Engineer: The target is a DUF2249 domain-containing protein from Pseudomonadota.

Target sequence: MHTPGSDPAGHRAAPGGAGKRWTEADGIHIDVRGLPAPEPLVAILELVGSIRDATPVIAHLDRDPTMLYPELAELGWSAEPIDGAPGEVRLRLAPAS

Starting nanobody, numbered sequentially along its chain: QLQLVESGGGLVQPGGSLRLSCEASGFIISDYDSGWYRQAPGKQRELVAYIFRTGNAAYADSVKGRFTISRDNAKNTVYLQMNSLRPEDTAIYYCAKYGRSSGSAGYIYWGKGTPVTVSS

Predicted starting complex, target first:
Amino acid sequence: MHTPGSDPAGHRAAPGGAGKRWTEADGIHIDVRGLPAPEPLVAILELVGSIRDATPVIAHLDRDPTMLYPELAELGWSAEPIDGAPGEVRLRLAPAS
Amino acid sequence: QLQLVESGGGLVQPGGSLRLSCEASGFIISDYDSGWYRQAPGKQRELVAYIFRTGNAAYADSVKGRFTISRDNAKNTVYLQMNSLRPEDTAIYYCAKYGRSSGSAGYIYWGKGTPVTVSS
């Protein structure tokens, strides 16, 4: 996904957005299960960094992403664990208040 | 205009070391996360090392303990120190910048790549 006019001319670009994404009433969902390290962290932070209107992100992960939390805090966001499927770590990410 | 220029690749024997450089121009490298990807012939490009704006780093399991990503803000340059190189590290290595601004979210900006060959 390279958007003409959104970046300076002459550089190489490719679409980001690893993981499966979809929207539900509770926010934008991103499923990074099955991706090799460090891609889950990168994909989640790329999505969070693109949001301007406080829409929550619901992240679906294989394990507790201990390295995510300090990087998320640097963006002014926080994480709350929520119930997920067996074997799933699910986090609700939202701007910190 | 934005540019990423990789250098430092070459031919090296197994067990050897190389240091790759990625010089950025047109933007301040420390304002963004950066990464190194590699692509071996016939394989998909894979992320091997990532440095956050905070300076923290994350690695693929296949390179952890052997590769180190770092940044020199005064030189506007990101490095990949590759030690204990193995034949399976043979690939073209690409420097990448991650966009975080509105309108360019979800973009990965790539350099042209620098080839690394690990062979006897």
């Amino acid at each position: 996904m390279h958007t003409p006019g959104s970046d300076p001319a002459g550089h190489r670009a490719a679409p980001g957005g690893a993981g499966k994404r979809w929207t539900e009433a509770d926010g934008i969902h991103i499923d990074v299960r099955g991706l090799p390290a460090p891609e889950p962290l990168v994909a989640i932070l790329e999505l969070v960094g693109s949001i301007r209107d406080a829409t929550p992100v619901i992240a679906h992960l294989d394990r507790d992403p201990t390295m995510l939390y300090p990087e998320l805090a640097e963006l002014g966001w926080s994480a709350e664990p929520i119930d997920g499927a067996p074997g799933e770590v699910r986090l609700r990410l939202a701007p910190a208040s | 205009q934005l540019q990423l220029v990789e250098s430092g690749g070459g031919l090296v024997q197994p067990g050897g070391s190389l240091r790759l450089s990625c010089e950025a121009s047109g933007f301040i490298i420390s304002d963004y996360d950066s990464g190194w990807y590699r692509q071996a012939p016939g394989k998909q490009r894979e992320l091997v090392a990532y440095i956050f704006r905070t300076g923290n780093a994350a690695y693929a399991d296949s390179v952890k303990g052997r590769f180190t990503i770092s940044r020199d803000n005064a030189k506007n340059t990101v490095y990949l120190q590759m030690n204990s190189l193995r034949p399976e590290d043979t690939a073209i290595y690409y420097c990448a910048k991650y966009g975080r601004s509105s309108g360019s979210a979800g973009y990965i900006y790539w350099g042209k790549g620098t080839p690394v060959t690990v062979s006897s």

All structures and binding effects discussed here are computed, not measured.

The first mutant carries Tyr50Ile, Tyr98Asn and Ser102Tyr. The binder's Tyr50 in CDR2 and Tyr98 in CDR3 rest against target Val42, while Ser102 has no steady partner. Is it worth pursuing for binding?

Analyst: Yes, it is predicted to bind better and becomes the parent sequence. Ile50 keeps the Val42 contact, Asn98 only grazes it, and Tyr102 brushes target Arg52. The pose shifts, bringing binder Tyr37 and Ile108 against target Pro15 and Ala13. Binder Arg100 gains a salt bridge to target Glu71, which may explain the improvement.

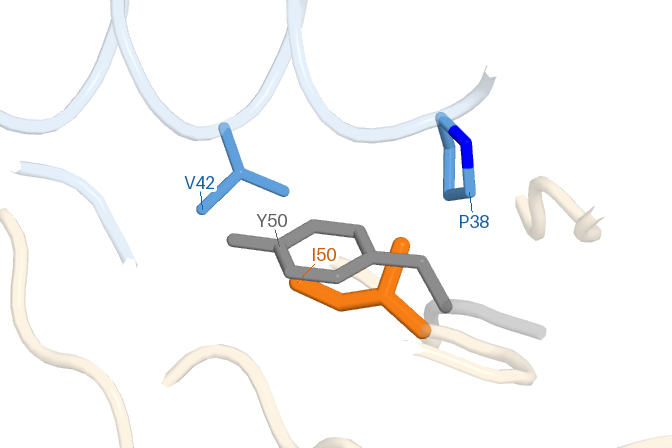
Tyr50Ile beside target Pro38 and Val42, with the old side chain gray, the new one orange and target residues blue. Dashes in these pictures mark polar contacts in a single prediction; the description keeps to bonds found in a majority of the models.

Engineer: Binder Phe52 touches target Leu41, Leu45 and Glu71; Ala58 meets target Pro38 and Met67; Arg100 contacts target Leu45, Glu71 and Leu75. Would Phe52Asp, Ala58Leu and Arg100Pro tighten or loosen the grip?

Analyst: Loosen it greatly, by prediction. No reliable pose emerges, plausibly because an acid now faces leucines and the salt bridge cannot form.

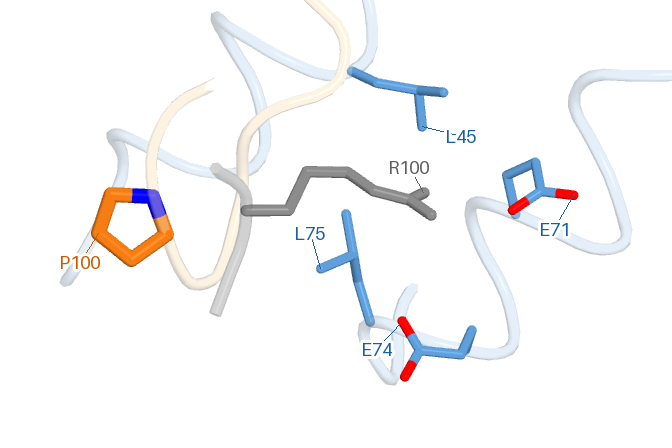
Arg100Pro overlaid on the parent's pose, near target Leu45, Glu71, Glu74 and Leu75.

Engineer: Binder Thr54 hydrogen-bonds to target Glu71 and touches Glu74, Ala58 meets target Pro38 and Met67, and Ala105 touches target Ser50. Does a mutant with Thr54Arg, Ala58Lys and Ala105Phe outperform the parent sequence?

Analyst: No, its predicted binding is far worse, and its placement is uncertain. Three small contact residues become bulky, so crowding is plausible.

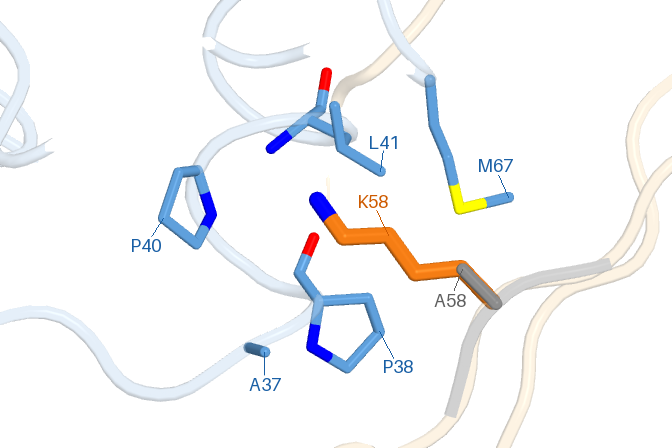
Ala58Lys overlaid on the parent's pose, near target Pro38 and Met67.

Engineer: In CDR3, Asn98 grazes target Val42, Ser101 has no steady partner, Gly103 brushes target Ser50, and Tyr107 lies against target Asp7. Is combining Asn98Gln, Ser101Asp, Gly103His and Tyr107Asn worth pursuing?

Analyst: Yes, computed binding improves, making this the parent sequence. Gln98, Asp101 and Asn107 lightly touch target Val42, Gly49 and Arg12 respectively, and His103 stays free. Binder Arg100 moves its packing from target Leu45 to Glu71. These contacts don't clearly explain the gain.

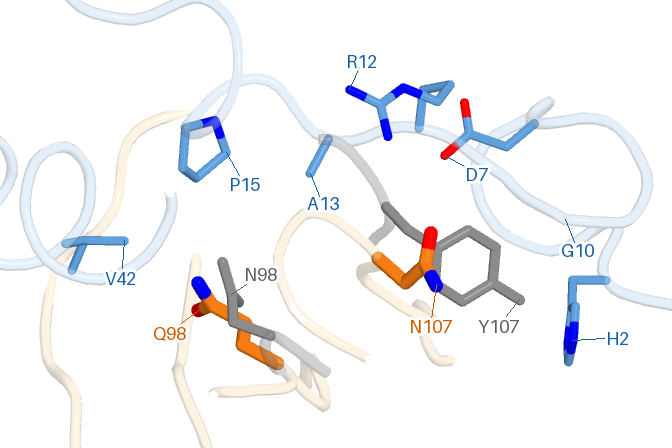
Tyr107Asn and Asn98Gln with target Asp7, Arg12 and Val42.

Engineer: Binder Tyr59 grazes target Ala37 and Pro38, and Ile108 grazes target His11 and Pro15. Tyr102 shares a backbone hydrogen bond with target Gly49 and touches Ser50 and Arg52; Ala105 meets target Gly49 and Ser50. Would Tyr59Arg, Tyr102Trp, Ala105Tyr and Ile108Leu tighten or loosen the grip?

Analyst: Loosen it, the predictions say. Arg59 and Trp102 keep the old contacts, Leu108 remains peripheral, and Tyr105 trades target Gly49 for Glu46. Position 105 may prefer something small, though this isn't isolated.

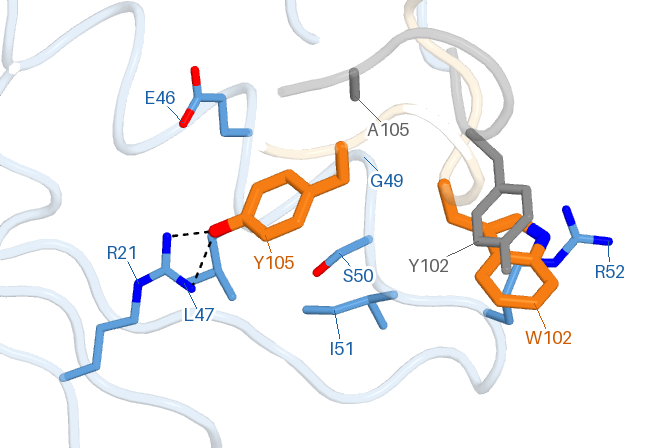
Ala105Tyr and Tyr102Trp with target Glu46, Gly49, Ser50 and Arg52.

Engineer: Binder Tyr59 skims target Ala37 and Pro38, Gln98 skims target Val42, and His103 has no steady partner. Does a mutant with Tyr59Trp, Gln98Asn and His103Asp outperform the parent sequence?

Analyst: No, it is predicted to underperform badly. The replaced positions' contacts hardly change, apart from Asn98 brushing target Glu46. Binder Leu47 gains target Glu39, and Tyr102 loses target Ser50. That leaves so large a drop unexplained.

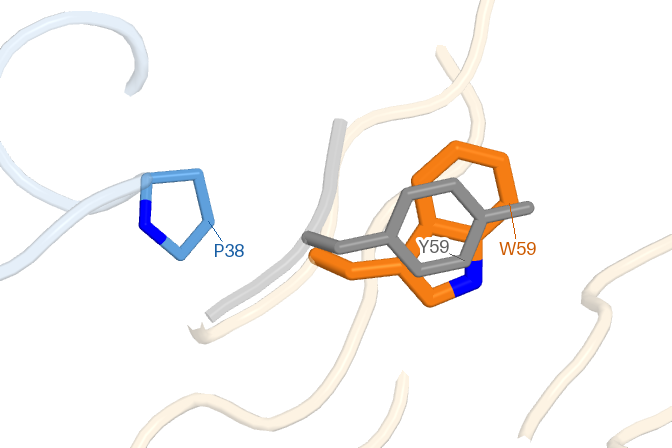
Tyr59Trp beside target Pro38.

Engineer: Binder Arg53 forms a salt bridge with target Glu74. Gln98 grazes target Val42, Asn107 target Arg12, and Ile108 target His11 and Pro15. Is a mutant with Arg53Pro, Gln98Arg, Asn107Lys and Ile108Asp worth pursuing?

Analyst: No, it is expected to bind far worse. The pose shifts, and Arg98 pairs with target Glu46, but Asp108 puts a like charge near that glutamate. Pro53 and Lys107 make no steady contact, and target Glu74 loses its salt bridges from binder positions 53 and 100. Repulsion and lost pairing probably outweigh the new bridge.

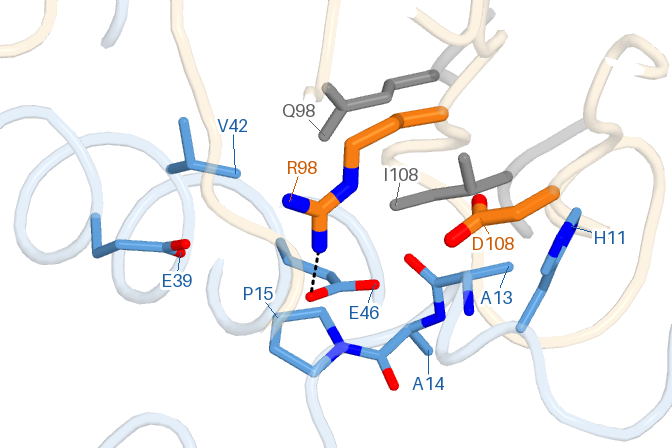
Ile108Asp and Gln98Arg with target Pro15, Val42 and Glu46.

Engineer: Binder Ile50 touches target Val42, and Ala58 target Pro38 and Met67. Tyr59 brushes target Ala37 and Pro38, and Gly106 target Arg12 and Glu46. Would Ile50Phe, Ala58Trp, Tyr59Phe and Gly106His tighten or loosen the grip?

Analyst: Loosen it sharply, by prediction, leaving no dependable pose. There may be no room for rings at 58 or 106.

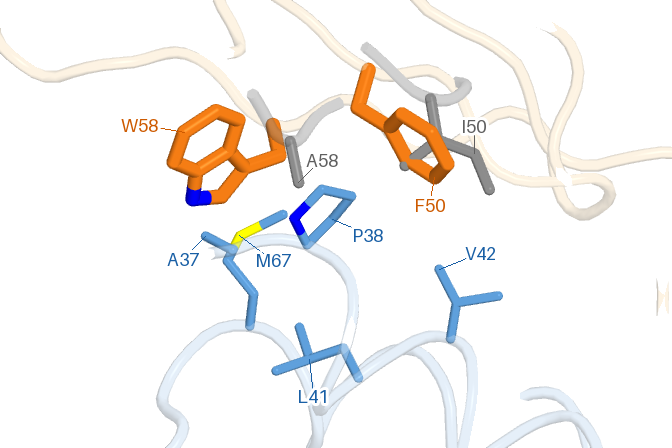
Ala58Trp and Ile50Phe with target Pro38, Val42 and Met67.

Engineer: Binder Ile50, Ala58 and Tyr59 start with those same contacts, and Ala105 meets target Gly49 and Ser50. Does a mutant with Ile50Met, Ala58Arg, Tyr59Leu and Ala105Tyr outperform the parent sequence?

Analyst: No, computed binding is much poorer, and the binder can't be placed with confidence. Ala105Tyr allows a pose in an earlier mutant, so suspicion falls more on enlarging Ala58.

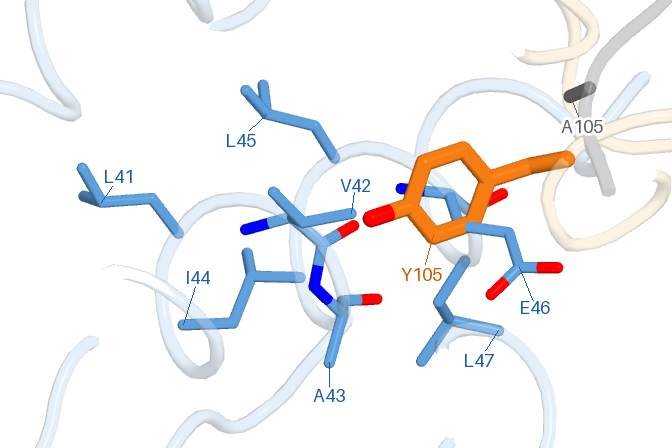
Ala105Tyr overlaid on the parent's pose, near target Val42, Leu45 and Glu46.

Engineer: Binder Thr54 contacts target Glu71 and Glu74, Ala57 grazes target Met67, and Tyr102 lies along target Gly49, Ser50 and Arg52. Is combining Thr54Tyr, Ala57Tyr and Tyr102Leu worth pursuing?

Analyst: No, it is predicted to bind far worse, with no trustworthy arrangement. A tyrosine at 54 may be too long to reproduce threonine's hydrogen bond.

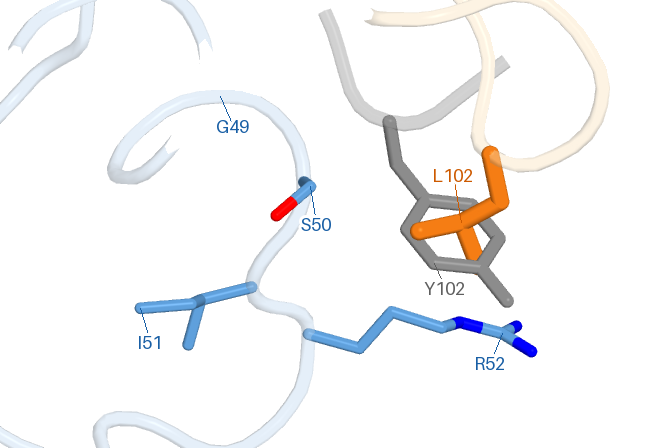
Tyr102Leu overlaid on the parent's pose, near target Gly49, Ser50 and Arg52.

Engineer: Binder Asn56 hydrogen-bonds to target Glu71, while Asp101 and Asn107 skim target Gly49 and Arg12. Would Asn56Pro, Asp101Ser and Asn107Asp tighten or loosen the grip?

Analyst: Loosen it, as modelled. Pro56 only brushes target Met67 and Glu71, Ser101 still skims Gly49, and Asp107 has no steady partner. Binder Arg53 also loses its packing against target Glu74. Proline cannot donate the hydrogen bond, which likely contributes.

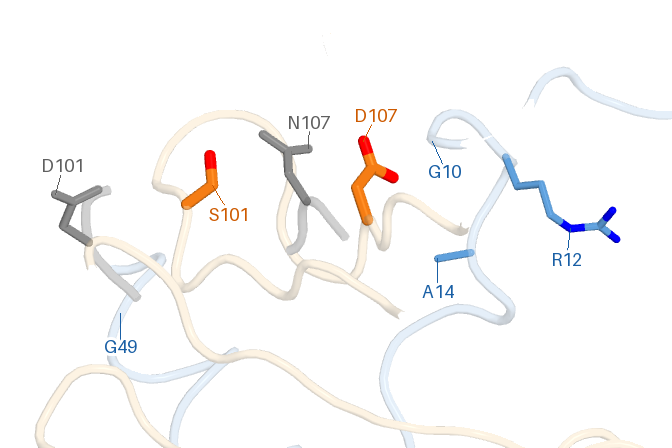
Asn107Asp and Asp101Ser with target Arg12 and Gly49.

Engineer: Binder Arg53 pairs with target Glu74, Arg100 with both Glu71 and Glu74, and Tyr102 meets target Gly49, Ser50 and Arg52. Does a mutant with Arg53Asn, Arg100Asn and Tyr102Phe outperform the parent sequence?

Analyst: No, predicted binding falls steeply, and no convincing pose appears. Removing both positive charges facing this acidic helix is a likely cause.

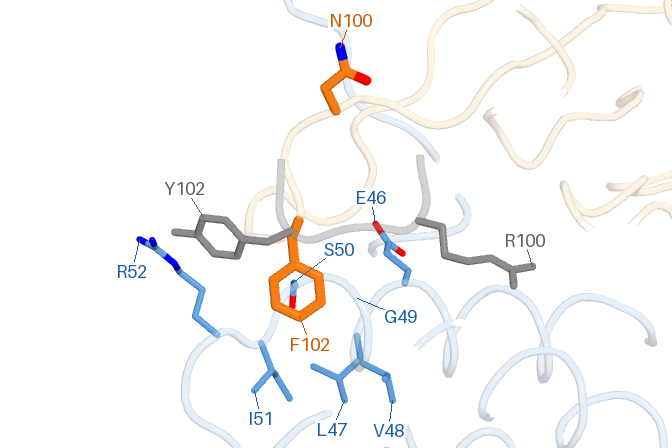
Tyr102Phe and Arg100Asn overlaid on the parent's pose, near target Gly49, Ser50 and Arg52.

Engineer: Binder Phe52 covers target Leu41, Leu45 and Glu71. Tyr59 grazes target Ala37 and Pro38, and Gly106 target Arg12 and Glu46. Is a mutant with Phe52Lys, Tyr59Ile and Gly106Tyr worth pursuing?

Analyst: No, it is expected to bind much worse, and its pose is unresolved. The target's leucines may tolerate neither charge at binder position 52, though bulk at 106 could also matter.

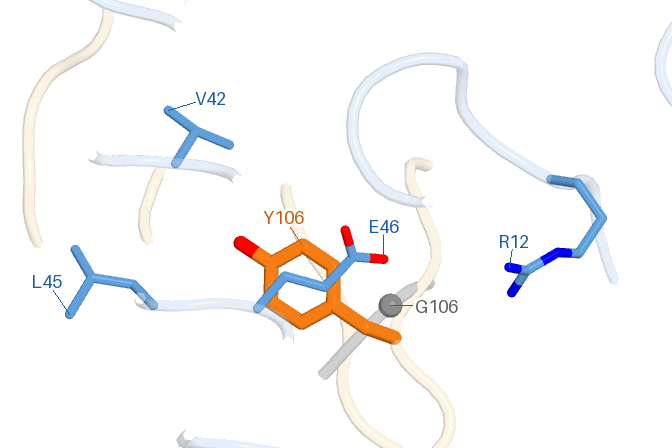
Gly106Tyr overlaid on the parent's pose, near target Arg12, Val42, Leu45 and Glu46.

Engineer: Binder Thr54 hydrogen-bonds to target Glu71, Asn107 brushes target Arg12, and Tyr109 leans on target His11. Would Thr54Lys, Asn107Ser and Tyr109His tighten or loosen the grip?

Analyst: Loosen it greatly, by prediction, with no reliable placement. Lysine might seem suited to the nearby glutamates, but size and hydrogen-bond geometry may matter more than charge at 54.

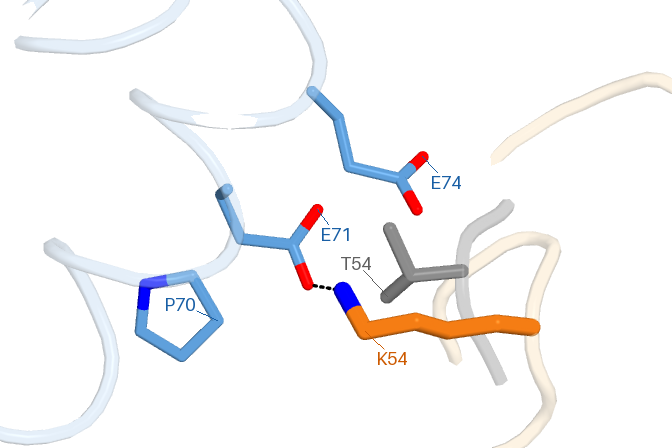
Thr54Lys with target Pro70, Glu71 and Glu74.

Engineer: Binder Phe52 sits against target Leu41, Leu45 and Glu71, while Ala57 skims target Met67 and Tyr59 target Ala37 and Pro38. Does a mutant with Phe52Tyr, Ala57Tyr and Tyr59Met outperform the parent sequence?

Analyst: No, it falls far short in computed binding and has no settled pose. Burying a hydroxyl at 52 could be costly, but Ala57Tyr also appears in an earlier steep loss.

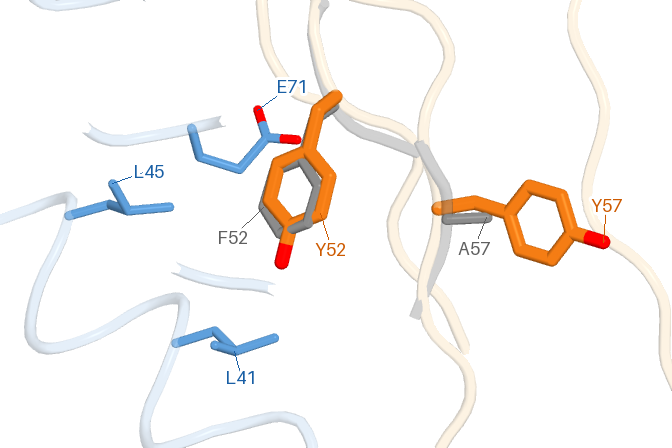
Phe52Tyr and Ala57Tyr overlaid on the parent's pose, near target Leu41, Leu45 and Glu71.

Engineer: Binder Ala57 grazes target Met67, Arg100 bridges target Glu71 and Glu74 and touches Leu75, and Tyr109 meets target His11. Is combining Ala57Arg, Arg100Val and Tyr109Thr worth pursuing?

Analyst: No, it is predicted to bind worse. Arg57 still grazes Met67, Val100 keeps only Leu75, and Thr109 loses contact. The pose shifts, costing binder Arg53 its salt bridge and Tyr102 its backbone hydrogen bond. The lost polar contacts probably contribute.

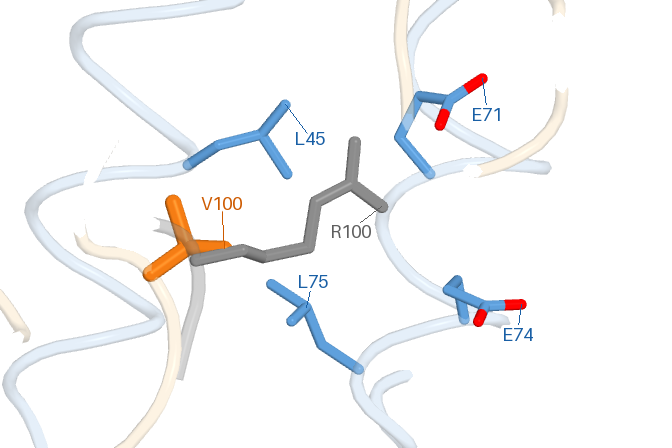
Arg100Val with target Leu45, Glu71, Glu74 and Leu75.

Engineer: Binder Thr54 and Arg100 both engage target Glu71 and Glu74. Gly106 brushes target Arg12 and Glu46, and Asn107 that same arginine. Would Thr54Leu, Arg100Trp, Gly106Tyr and Asn107Glu tighten or loosen the grip?

Analyst: Loosen it severely, as modelled, with no credible pose. Leucine and tryptophan are presumably poor partners for the target's acidic pair.

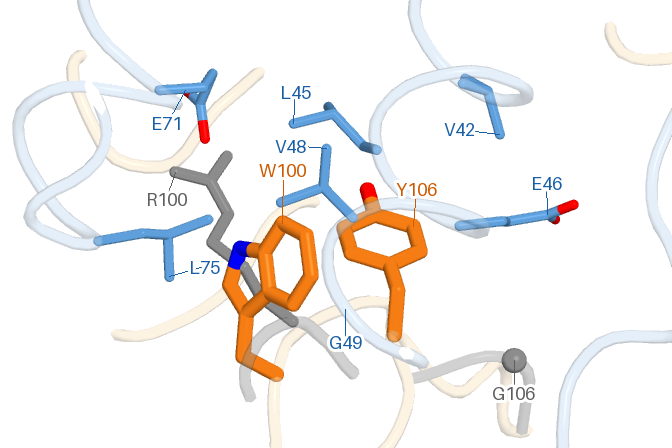
Arg100Trp and Gly106Tyr with target Leu45, Glu46, Glu71 and Leu75.

Engineer: Binder Ile50 rests against target Val42, Gln98 grazes it, and Asn107 skims target Arg12. Does a mutant with Ile50Tyr, Gln98Asn and Asn107Lys outperform the parent sequence?

Analyst: Yes, it is predicted to bind better, and all three replacements are kept. Tyr50 holds Val42, Asn98 hydrogen-bonds to target Glu46, and Lys107 has no steady partner. Binder Leu47 and Ala105 gain target Glu39 and Glu46, while Arg100 loses its hydrogen bond to target Glu71's backbone. Engaging Glu46 may help, but Gln98Asn and Asn107Lys each also occur in a far poorer mutant, so context seems to matter.

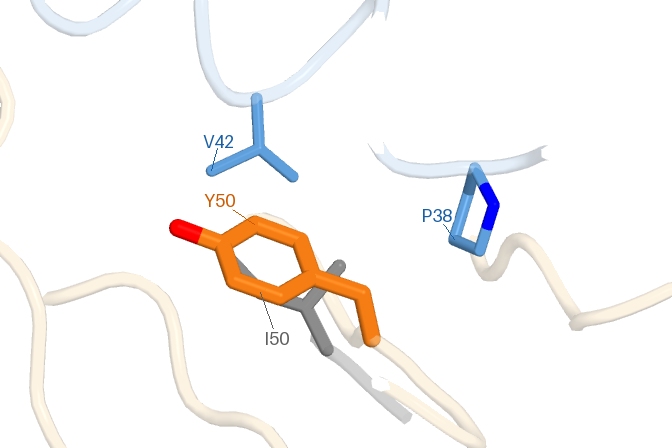
Ile50Tyr beside target Pro38 and Val42.

Engineer: Which design is best overall?

Analyst: That last mutant, which has a confidently modelled interface and far better predicted binding than the start. It carries Tyr98Asn, Ser101Asp, Ser102Tyr, Gly103His and Tyr107Lys, with Tyr50 restored.

Final sequence: QLQLVESGGGLVQPGGSLRLSCEASGFIISDYDSGWYRQAPGKQRELVAYIFRTGNAAYADSVKGRFTISRDNAKNTVYLQMNSLRPEDTAIYYCAKNGRDYHSAGKIYWGKGTPVTVSS

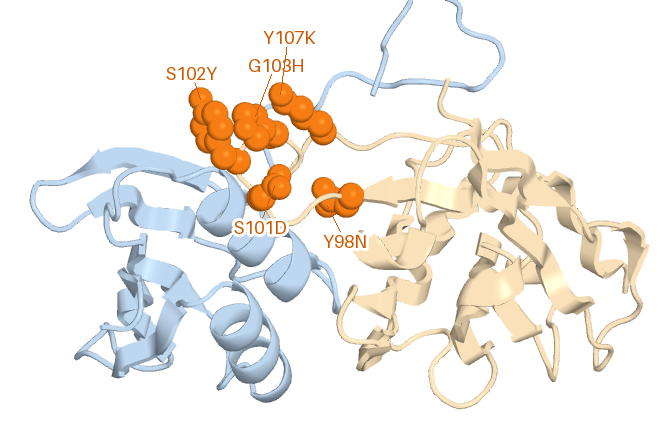
The final complex, with the target pale blue, the binder pale orange and side chains that differ from the start as orange spheres.

Engineer: What does this target want from a binder?

Analyst: The predictions favor nonpolar contacts from CDR2: Phe52 against target Leu41 and Leu45, tyrosine or isoleucine at 50 against target Val42, and a small Ala58 against target Pro38 and Met67. Beside these, they favor short hydrogen-bond donors, Thr54 and Asn56, for target Glu71, and a positive Arg53 for target Glu74.

In CDR3, they favor Asn98 bonding to target Glu46, Tyr102 along target Gly49, Ser50 and Arg52, and small residues at 105 and 106. Arg100 is also preferred, although in the final model it only rests against target Leu75. Framework Leu47 meets target Pro38 and Glu39, while binder Tyr109, Trp110 and Lys112 contact the target's N-terminal loop.

The predictions disfavor bulk at binder positions 54, 58 and 106, charge at 52, an acid near target Glu46, and removing the partners of target Glu71 and Glu74. Every mutant replacing binder Tyr59 also fares worse, despite its faint contacts. Because the replacements come in groups, each of these preferences remains an inference.